# Nanobody design against RsfS

The target was ribosomal silencing factor RsfS from Coxiellaceae.

Target sequence: MMSNALVKIIINTMRKHDGLRINNFNTTILSTLADYIIICSAVSERHASTLANKIVWQMKQCGTLCFSVEGNAKSGWILIDFLDIIVHIMLPDVRNFYNLEELWSM

Starting nanobody, numbered sequentially along the chain: QVQLQESGGGLVQAGGSLRLSCKASGITSPIPLATWYRQAPGKERELVALIIAPTLHLTVDSVKGRFTISRDNVQNTVYLEMNNLKPEDTAVYYCNAKTFEPRRNYWGQGTQVTVSS

The two are predicted to dock like this:
């Protein structure tokens, strides 16, 4: 399955489970191993865990296993590494502090 | 208290290599977001590379294939390996760390890199 189709699956999963402020970035202009970075906000630690679990499960059903899951809901930042696609789930205050989107948009 | 100290700058001939280090002291956990910036005389500070724990690292197009960012969580040190240096890479290089506990933004003092032709 092509990476852009997997990106749509991830975004749809985020929408279905009430992920907020969903953005995606094509990283072809940056030197990285990933092709896409997707970020959304969760309203709580439990919501962040739920989003992460639903995304991992849905991608597994599509034949894509995650390489790693880093961080945790308690820290307010979960990173899911699908190699070509990196997914960030962040609480709003954490997302605003690290401001990754400014770095990626250049 | 957290402090960042850059080192490894200096004068090098074009085509040469340098390895910059940014050592973080006073940190009890790995740095979630570390970045290298540079500022040449008369220019604005610009992003060079970043690393997000644990696996995501990015470099900007102008240094793609020449610079590599990495880190050592045991030593709490972030590195910028610079190869095939060009005169246009001449700048003061700054490291930045956004920590987790405390959630704070720290800057180093900078280290000068000068590339002669």
């Amino acid at each position: 399955m092509m990476s852009n189709a997997l990106v749509k699956i991830i975004i749809n999963t985020m929408r279905k489970h009430d992920g907020l402020r969903i953005n995606n970035f094509n990283t072809t202009i940056l030197s990285t191993l990933a092709d896409y970075i997707i970020i959304c906000s969760a309203v709580s630690e439990r919501h962040a865990s739920t989003l992460a679990n639903k995304i991992v499960w849905q991608m597994k059903q599509c034949g894509t296993l995650c390489f790693s899951v880093e961080g945790n809901a308690k820290s307010g930042w979960i990173l899911i590494d699908f190699l070509d696609i990196i997914v960030h789930i962040m609480l709003p205050d954490v997302r605003n502090f690290y401001n990754l989107e400014e770095l990626w948009s250049m | 208290q957290v402090q960042l100290q850059e080192s490894g700058g200096g004068l090098v001939q074009a085509g040469g290599s340098l390895r910059l280090s940014c050592k973080a002291s006073g940190i009890t956990s790995p740095i979630p977001l570390a970045t290298w910036y540079r500022q040449a005389p008369g220019k604005e500070r610009e992003l060079v590379a970043l690393i997000i724990a644990p696996t995501l690292h990015l470099t900007v197009d102008s240094v793609k294939g020449r610079f590599t960012i990495s880190r050592d969580n045991v030593q709490n040190t972030v590195y910028l390996e610079m190869n095939n240096l060009k005169p246009e890479d001449t700048a003061v290089y700054y490291c930045n760390a956004k920590t987790f506990e405390p959630r704070r933004n720290y800057w180093g003092q900078g280290t000068q890199v000068t590339v002669s032709s």

No binder here was made or tested, and all structures and binding effects are computed predictions.

Trial 1. Arginine in place of the binder's Lys98 gave a predicted looser binder than the starting design. This CDR3 lysine had lain against the target's Phe97 and Tyr98 and hydrogen-bonded to their backbone. The arginine variant could not be placed reliably, leaving the cause unclear, and the swap was dropped.

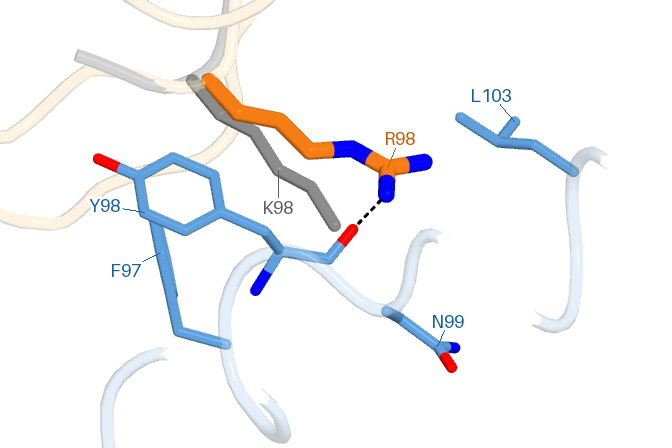
Arginine in place of Lys98 near the target's Phe97 and Tyr98, with the old side chain gray, the new one orange and target residues blue. Each close-up shows one of several predicted models, with close polar atoms joined by dashes; the description keeps to bonds found in a majority of the models.

Trial 2. Tyrosine in place of Pro54 and glutamine in place of Asn105 yielded a binder predicted to grip more firmly, and both were kept. In CDR2, the proline had rested against the target's Glu70, whereas Tyr54 hydrogen-bonded to it through the backbone. Removing proline frees a backbone NH, which may have helped, though neither swap was tried alone. Binder position 105 only grazed the target's Phe97 either way.

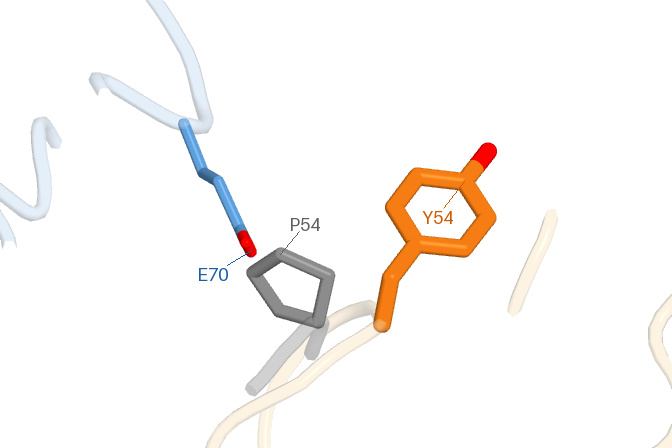
Tyrosine in place of Pro54, with the target's Glu70.

Trial 3. With tyrosine in place of Leu50, alanine in place of Ile52 and serine in place of Arg103, predicted affinity came out behind the best design so far. Tyr50 added a hydrogen bond to the target's Trp104, but Ala52 no longer reached the target's Leu100, and Ser103 gave up the salt bridge to its Asp93. Those losses may have outweighed the gain. None of the swaps was kept.

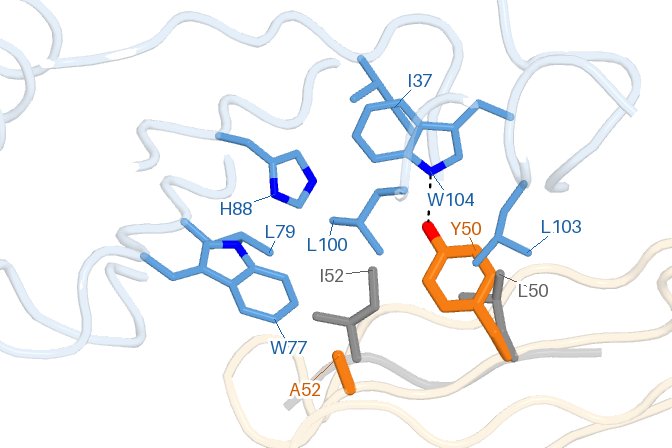
Alanine in place of Ile52 and tyrosine in place of Leu50, with the target's Trp77, Leu100, Leu103 and Trp104.

Trial 4. With isoleucine in place of Leu33, arginine in place of Tyr54 and arginine in place of Lys98, modelled binding appeared enhanced, and all were carried forward. The binder shifted on the target. Ile33, in CDR1, traded the target's Tyr98 for Trp77, and Arg54 met its Phe67. Arg98 now lay against the target's Trp77, Tyr98 and Leu103, a setting suited to a long side chain with a flat, charged tip. Since Arg98 alone had fared worse, its value probably depended on the other swaps and the new pose.

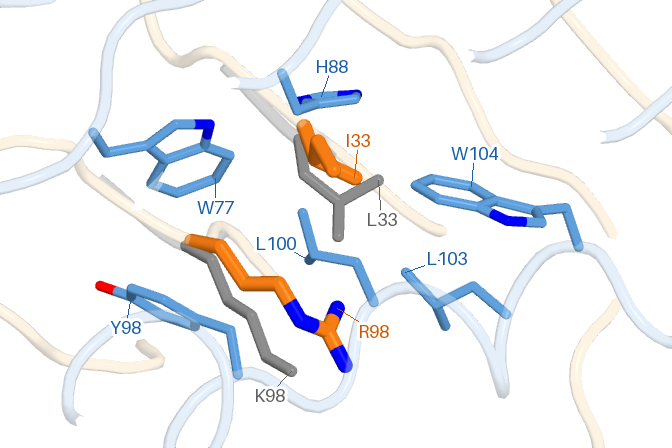
Arginine in place of Lys98 and isoleucine in place of Leu33 near the target's Trp77, Tyr98 and Leu103, with the old binder laid onto the new pose.

Trial 5. Glutamine in place of Arg98, alanine in place of Thr99 and isoleucine in place of Phe100 made a far looser predicted binder and were discarded. Gln98 lost the target's Trp77 and Leu103, and Ile100 lost its Glu70 and Leu79, while Ala99 kept the backbone hydrogen bond to its Tyr98. The smaller side chains together seemed to leave the patch around Trp77 poorly covered.

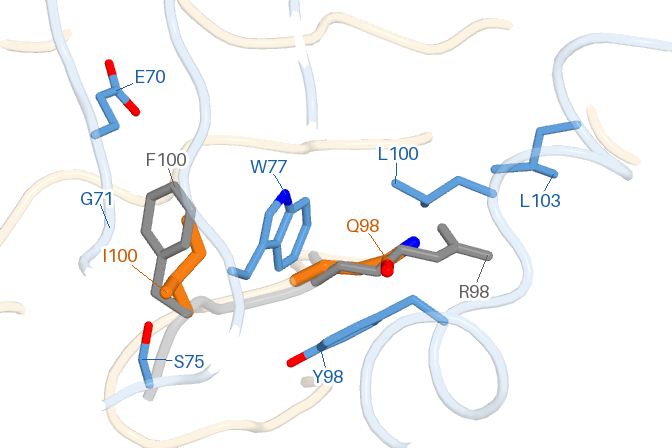
Isoleucine in place of Phe100 and glutamine in place of Arg98, with the target's Glu70, Trp77, Tyr98 and Leu103.

Trial 6. Tyrosine in place of Thr99 yielded a binder expected to grip far less firmly, so threonine stayed. The backbone hydrogen bond to the target's Tyr98 survived, but the binder's Pro32 came away from the target's Trp77. The bulky ring may have disturbed the neighbouring loops, though the contacts hardly explained so large a drop.

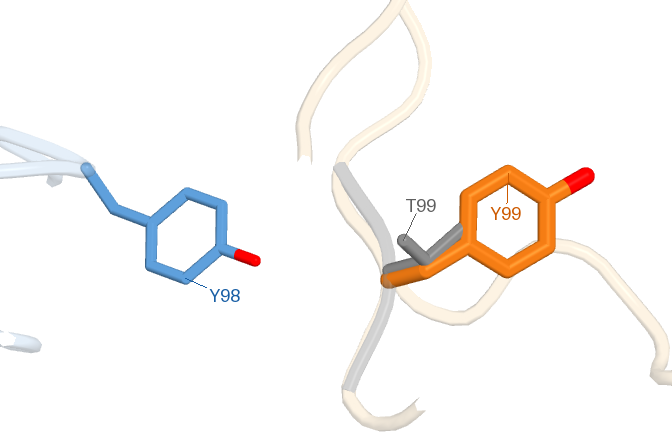
Tyrosine in place of Thr99, with the target's Tyr98.

Trial 7. With alanine in place of Leu58, computed affinity fell behind, and the swap was not kept. The CDR2 leucine had touched the target's Thr27 and Ile29, whereas alanine touched only its Leu30. In this arrangement the longer side chain apparently supplied useful hydrophobic contact.

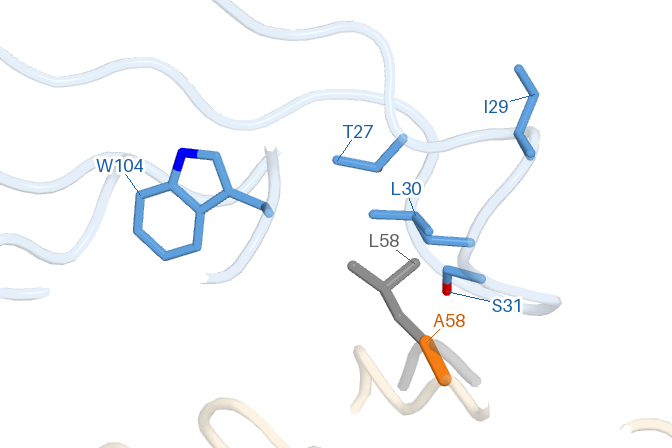
Alanine in place of Leu58, with the target's Thr27, Ile29 and Leu30.

Trial 8. With isoleucine in place of Gln105, predicted binding appeared essentially unaffected, and glutamine stayed. Isoleucine reached the target's Phe97 as well as Tyr98, while the binder's Thr55 lost its contacts with the target's Asp81 and Leu83. These changes may have offset each other.

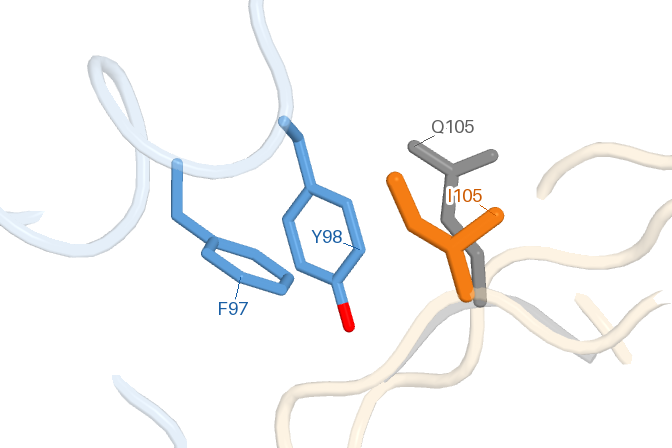
Isoleucine in place of Gln105, with the target's Phe97 and Tyr98.

Trial 9. Glutamate in place of Ile52 made a tighter predicted binder and became the best design so far. Isoleucine had simply leaned on the target's Trp104. Glutamate kept that contact, reached the target's Ile86 and hydrogen-bonded to its His88 and Trp104. Both rings carry nitrogens that can donate to a carboxylate, which probably explained the gain. Nearby, the binder's Arg54 gained a backbone hydrogen bond to the target's Asp81, and its Leu58 moved from the target's Ile29 to Leu30.

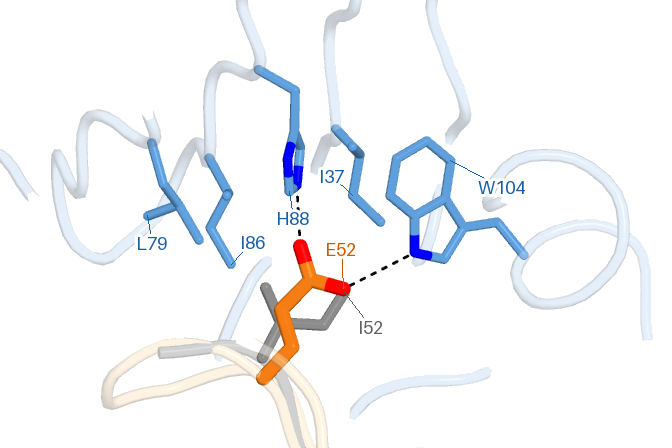
Glutamate in place of Ile52, with the target's Ile86, His88 and Trp104.

Trial 10. Serine in place of Phe100 yielded a binder with a far weaker predicted grip and was dropped. The phenyl ring had covered the target's Glu70, Gly71, Trp77 and Leu79, whereas serine only skimmed the area. This isolated swap suggested that the patch needed a large, nonpolar partner.

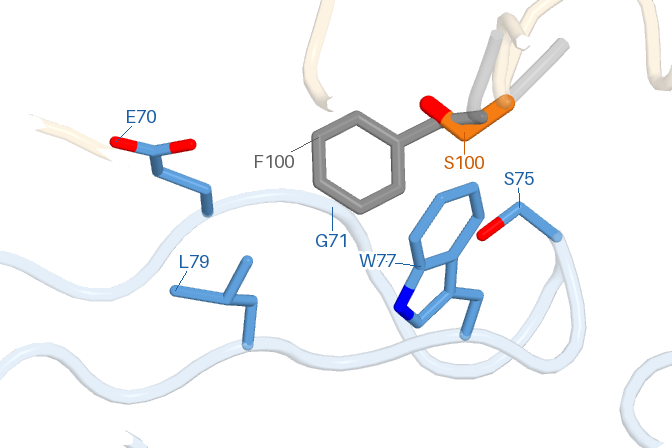
Serine in place of Phe100, with the target's Glu70, Gly71, Trp77 and Leu79.

Trial 11. With alanine in place of Pro32 and valine in place of Glu52, modelled affinity came out far behind, and neither was kept. Ala32 still touched the target's Trp77, but Val52 made only glancing contact and could not hydrogen-bond to its His88 or Trp104. The binder's Arg54 and Thr55 lost hydrogen bonds too. That polar network was a plausible cause, although removing proline may also have mattered.

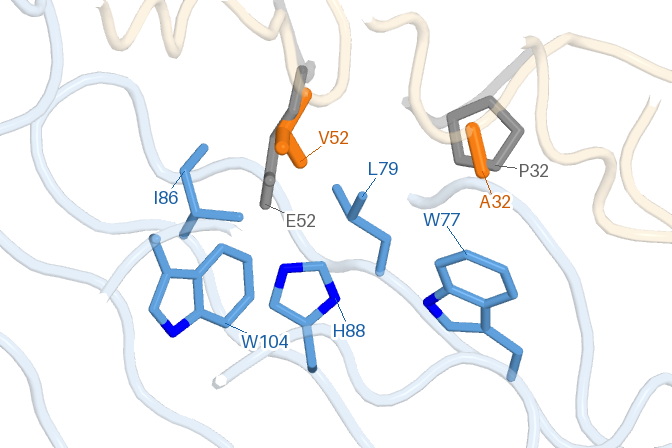
Valine in place of Glu52 and alanine in place of Pro32, with the target's Trp77, His88 and Trp104.

Trial 12. With isoleucine in place of Leu56, computed binding appeared about the same, and leucine stayed. Both isomers nestled against the target's Ala34, Ile37 and Ile86, with only leucine reaching its Thr27. This hydrophobic spot seemed to accept either shape.

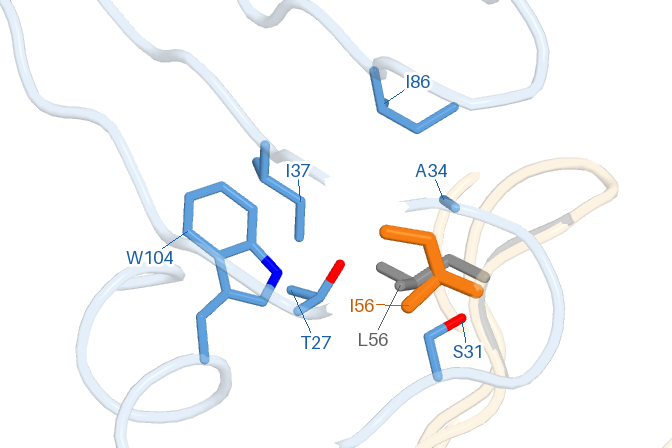
Isoleucine in place of Leu56, with the target's Thr27, Ala34, Ile37 and Ile86.

Trial 13. Threonine in place of Pro32 made a far looser predicted binder and was discarded. Threonine still met the target's Trp77, but the binder's Arg98 lost the target's Leu103 and its Glu101 lost the target's Ser75. Proline's rigid ring may have held CDR1 in a shape that supported CDR3, since the direct contact did not explain the drop.

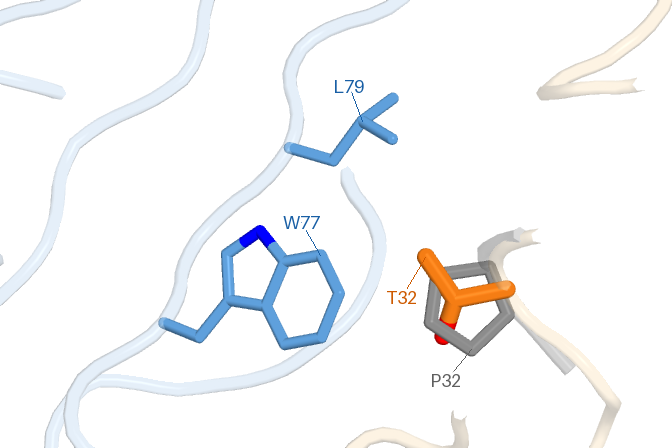
Threonine in place of Pro32, with the target's Trp77 and Leu79.

Trial 14. Leucine in place of Ile33, asparagine in place of Arg54 and glycine in place of Glu101 yielded a binder expected to grip less firmly, and none was kept. Leu33 traded the target's Trp77 for Leu103, and Gly101 lost hold of its Ser75. Asn54 added a hydrogen bond to the target's Asp81, but the combination still fell short, and no single swap could be blamed.

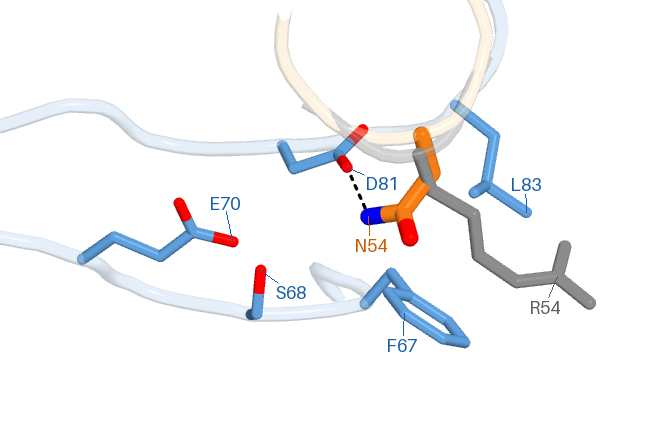
Asparagine in place of Arg54, with the target's Phe67 and Asp81.

Trial 15. With tryptophan in place of Pro32, phenylalanine in place of Ile33 and leucine in place of Arg103, predicted affinity came out behind, and the set was dropped. Trp32 left the target's Trp77 to hydrogen-bond with its Glu70. Phe33 reached the target's Leu103, but the binder's Leu50 and Arg98 lost that residue. The binder's Leu103 gained the target's Ser75 and Trp77 while losing its Phe97. The added bulk may have displaced existing contacts.

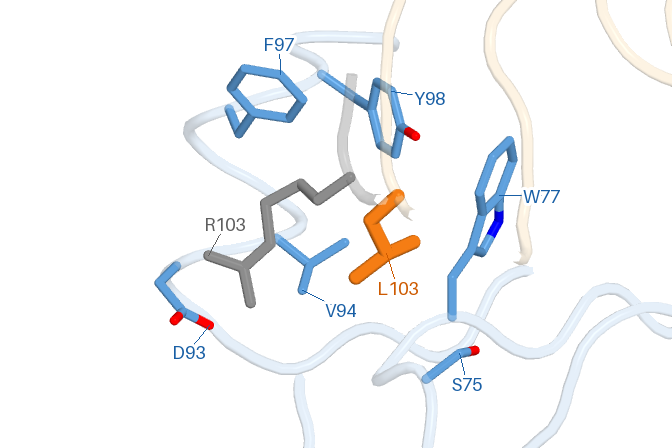
Leucine in place of Arg103, with the target's Trp77, Val94, Phe97 and Tyr98.

Trial 16. With alanine in place of Leu58, now alongside Glu52, modelled binding appeared enhanced, and the swap was kept. Leucine had by then been lying against the target's Leu30, Ser31 and Met106. Alanine retained Leu30 and Met106, and the binder's Thr35 gained the target's Leu103, although its Leu56 lost the target's Ile37 and Ile86. Unlike in trial 7, leucine had no contact with Thr27 or Ile29 to lose, so trimming it may have let the surfaces settle together.

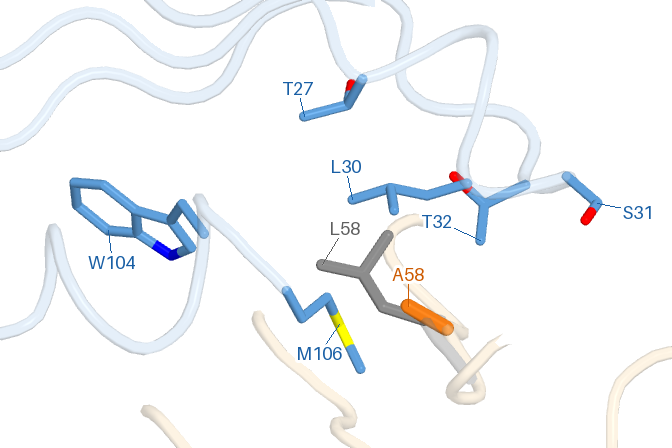
Alanine in place of Leu58, with the target's Leu30, Ser31 and Met106.

Trial 17. Isoleucine in place of Leu50 made a far looser predicted binder, so leucine stayed. Position 50 kept the target's Leu103 but exchanged its Met106 for Trp104, and the binder's Ala53, Arg54 and Thr55 each lost a contact. Branching closer to the backbone may have nudged CDR2 out of position.

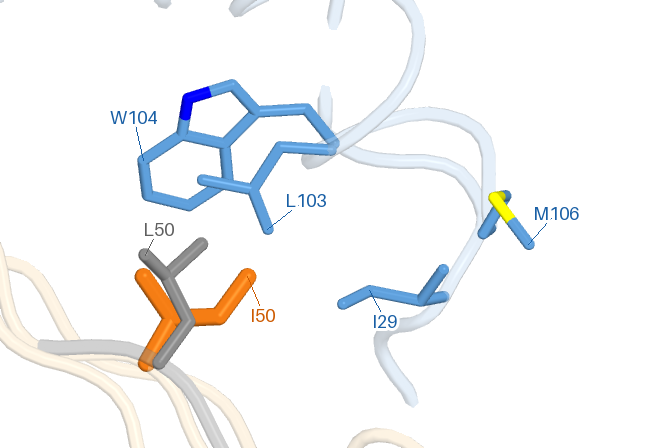
Isoleucine in place of Leu50, with the target's Leu103, Trp104 and Met106.

Trial 18. Phenylalanine in place of Gln105 yielded a binder predicted to grip about as firmly, and glutamine stayed. Like isoleucine earlier, the ring touched the target's Phe97 as well as Tyr98, suggesting that extra hydrophobic contact here added little.

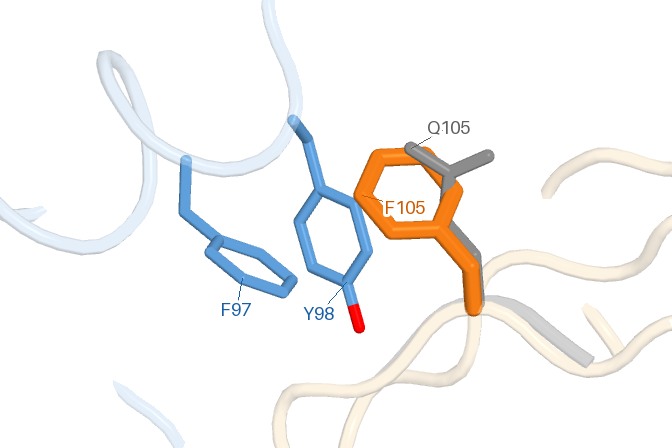
Phenylalanine in place of Gln105, with the target's Phe97 and Tyr98.

Trial 19. With phenylalanine in place of Thr55 and asparagine in place of Phe100, computed affinity came out far behind, and neither was kept. Thr55 had fitted against the target's Leu33, Ala34 and Leu83, hydrogen-bonding to the Leu83 backbone. The variant had no dependable pose. Crowding at binder position 55 and loss of the ring at 100 were both possible causes.

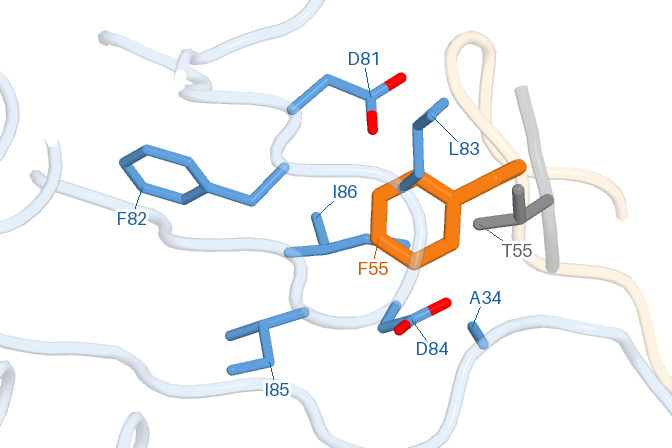
Phenylalanine in place of Thr55 near the target's Ala34 and Leu83, with the variant laid onto the earlier design's pose.

The best design overall came from trial 16 and was predicted, with a confidently modelled interface, to bind far better than the start. Its changes were Ile33, Glu52, Arg54, Ala58, Arg98 and Gln105.

Final sequence: QVQLQESGGGLVQAGGSLRLSCKASGITSPIPIATWYRQAPGKERELVALIEARTLHATVDSVKGRFTISRDNVQNTVYLEMNNLKPEDTAVYYCNARTFEPRRQYWGQGTQVTVSS

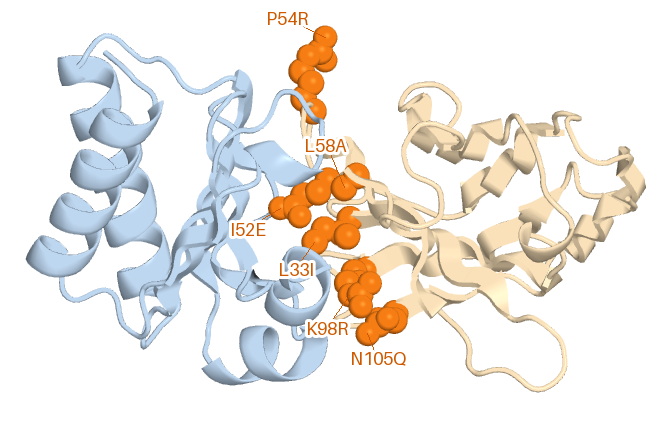
The final complex, with the target pale blue, the binder pale orange and side chains that differ from the start as orange spheres.

The predictions favored covering the target's Trp77 and its neighbours with an aromatic ring at binder position 100, proline at 32 and, as a group in the shifted pose, Ile33 and Arg98. They favored a carboxylate at 52 facing the target's His88 and Trp104, and leucine at 50 against its Leu103 and Met106. Once Glu52 was present, a small side chain suited 58. The final model also had the binder's Thr55 hydrogen-bonded to the target's Leu83 backbone and its Arg103 paired with the target's Asp93, though neither was tested alone. Binder position 105 tolerated varied side chains, and 56 accepted leucine or isoleucine. The predictions argued against shrinking Phe100, replacing Pro32, putting a bulky ring at 99 or isoleucine at 50, and assuming that a swap would behave alike after the surrounding contacts had changed.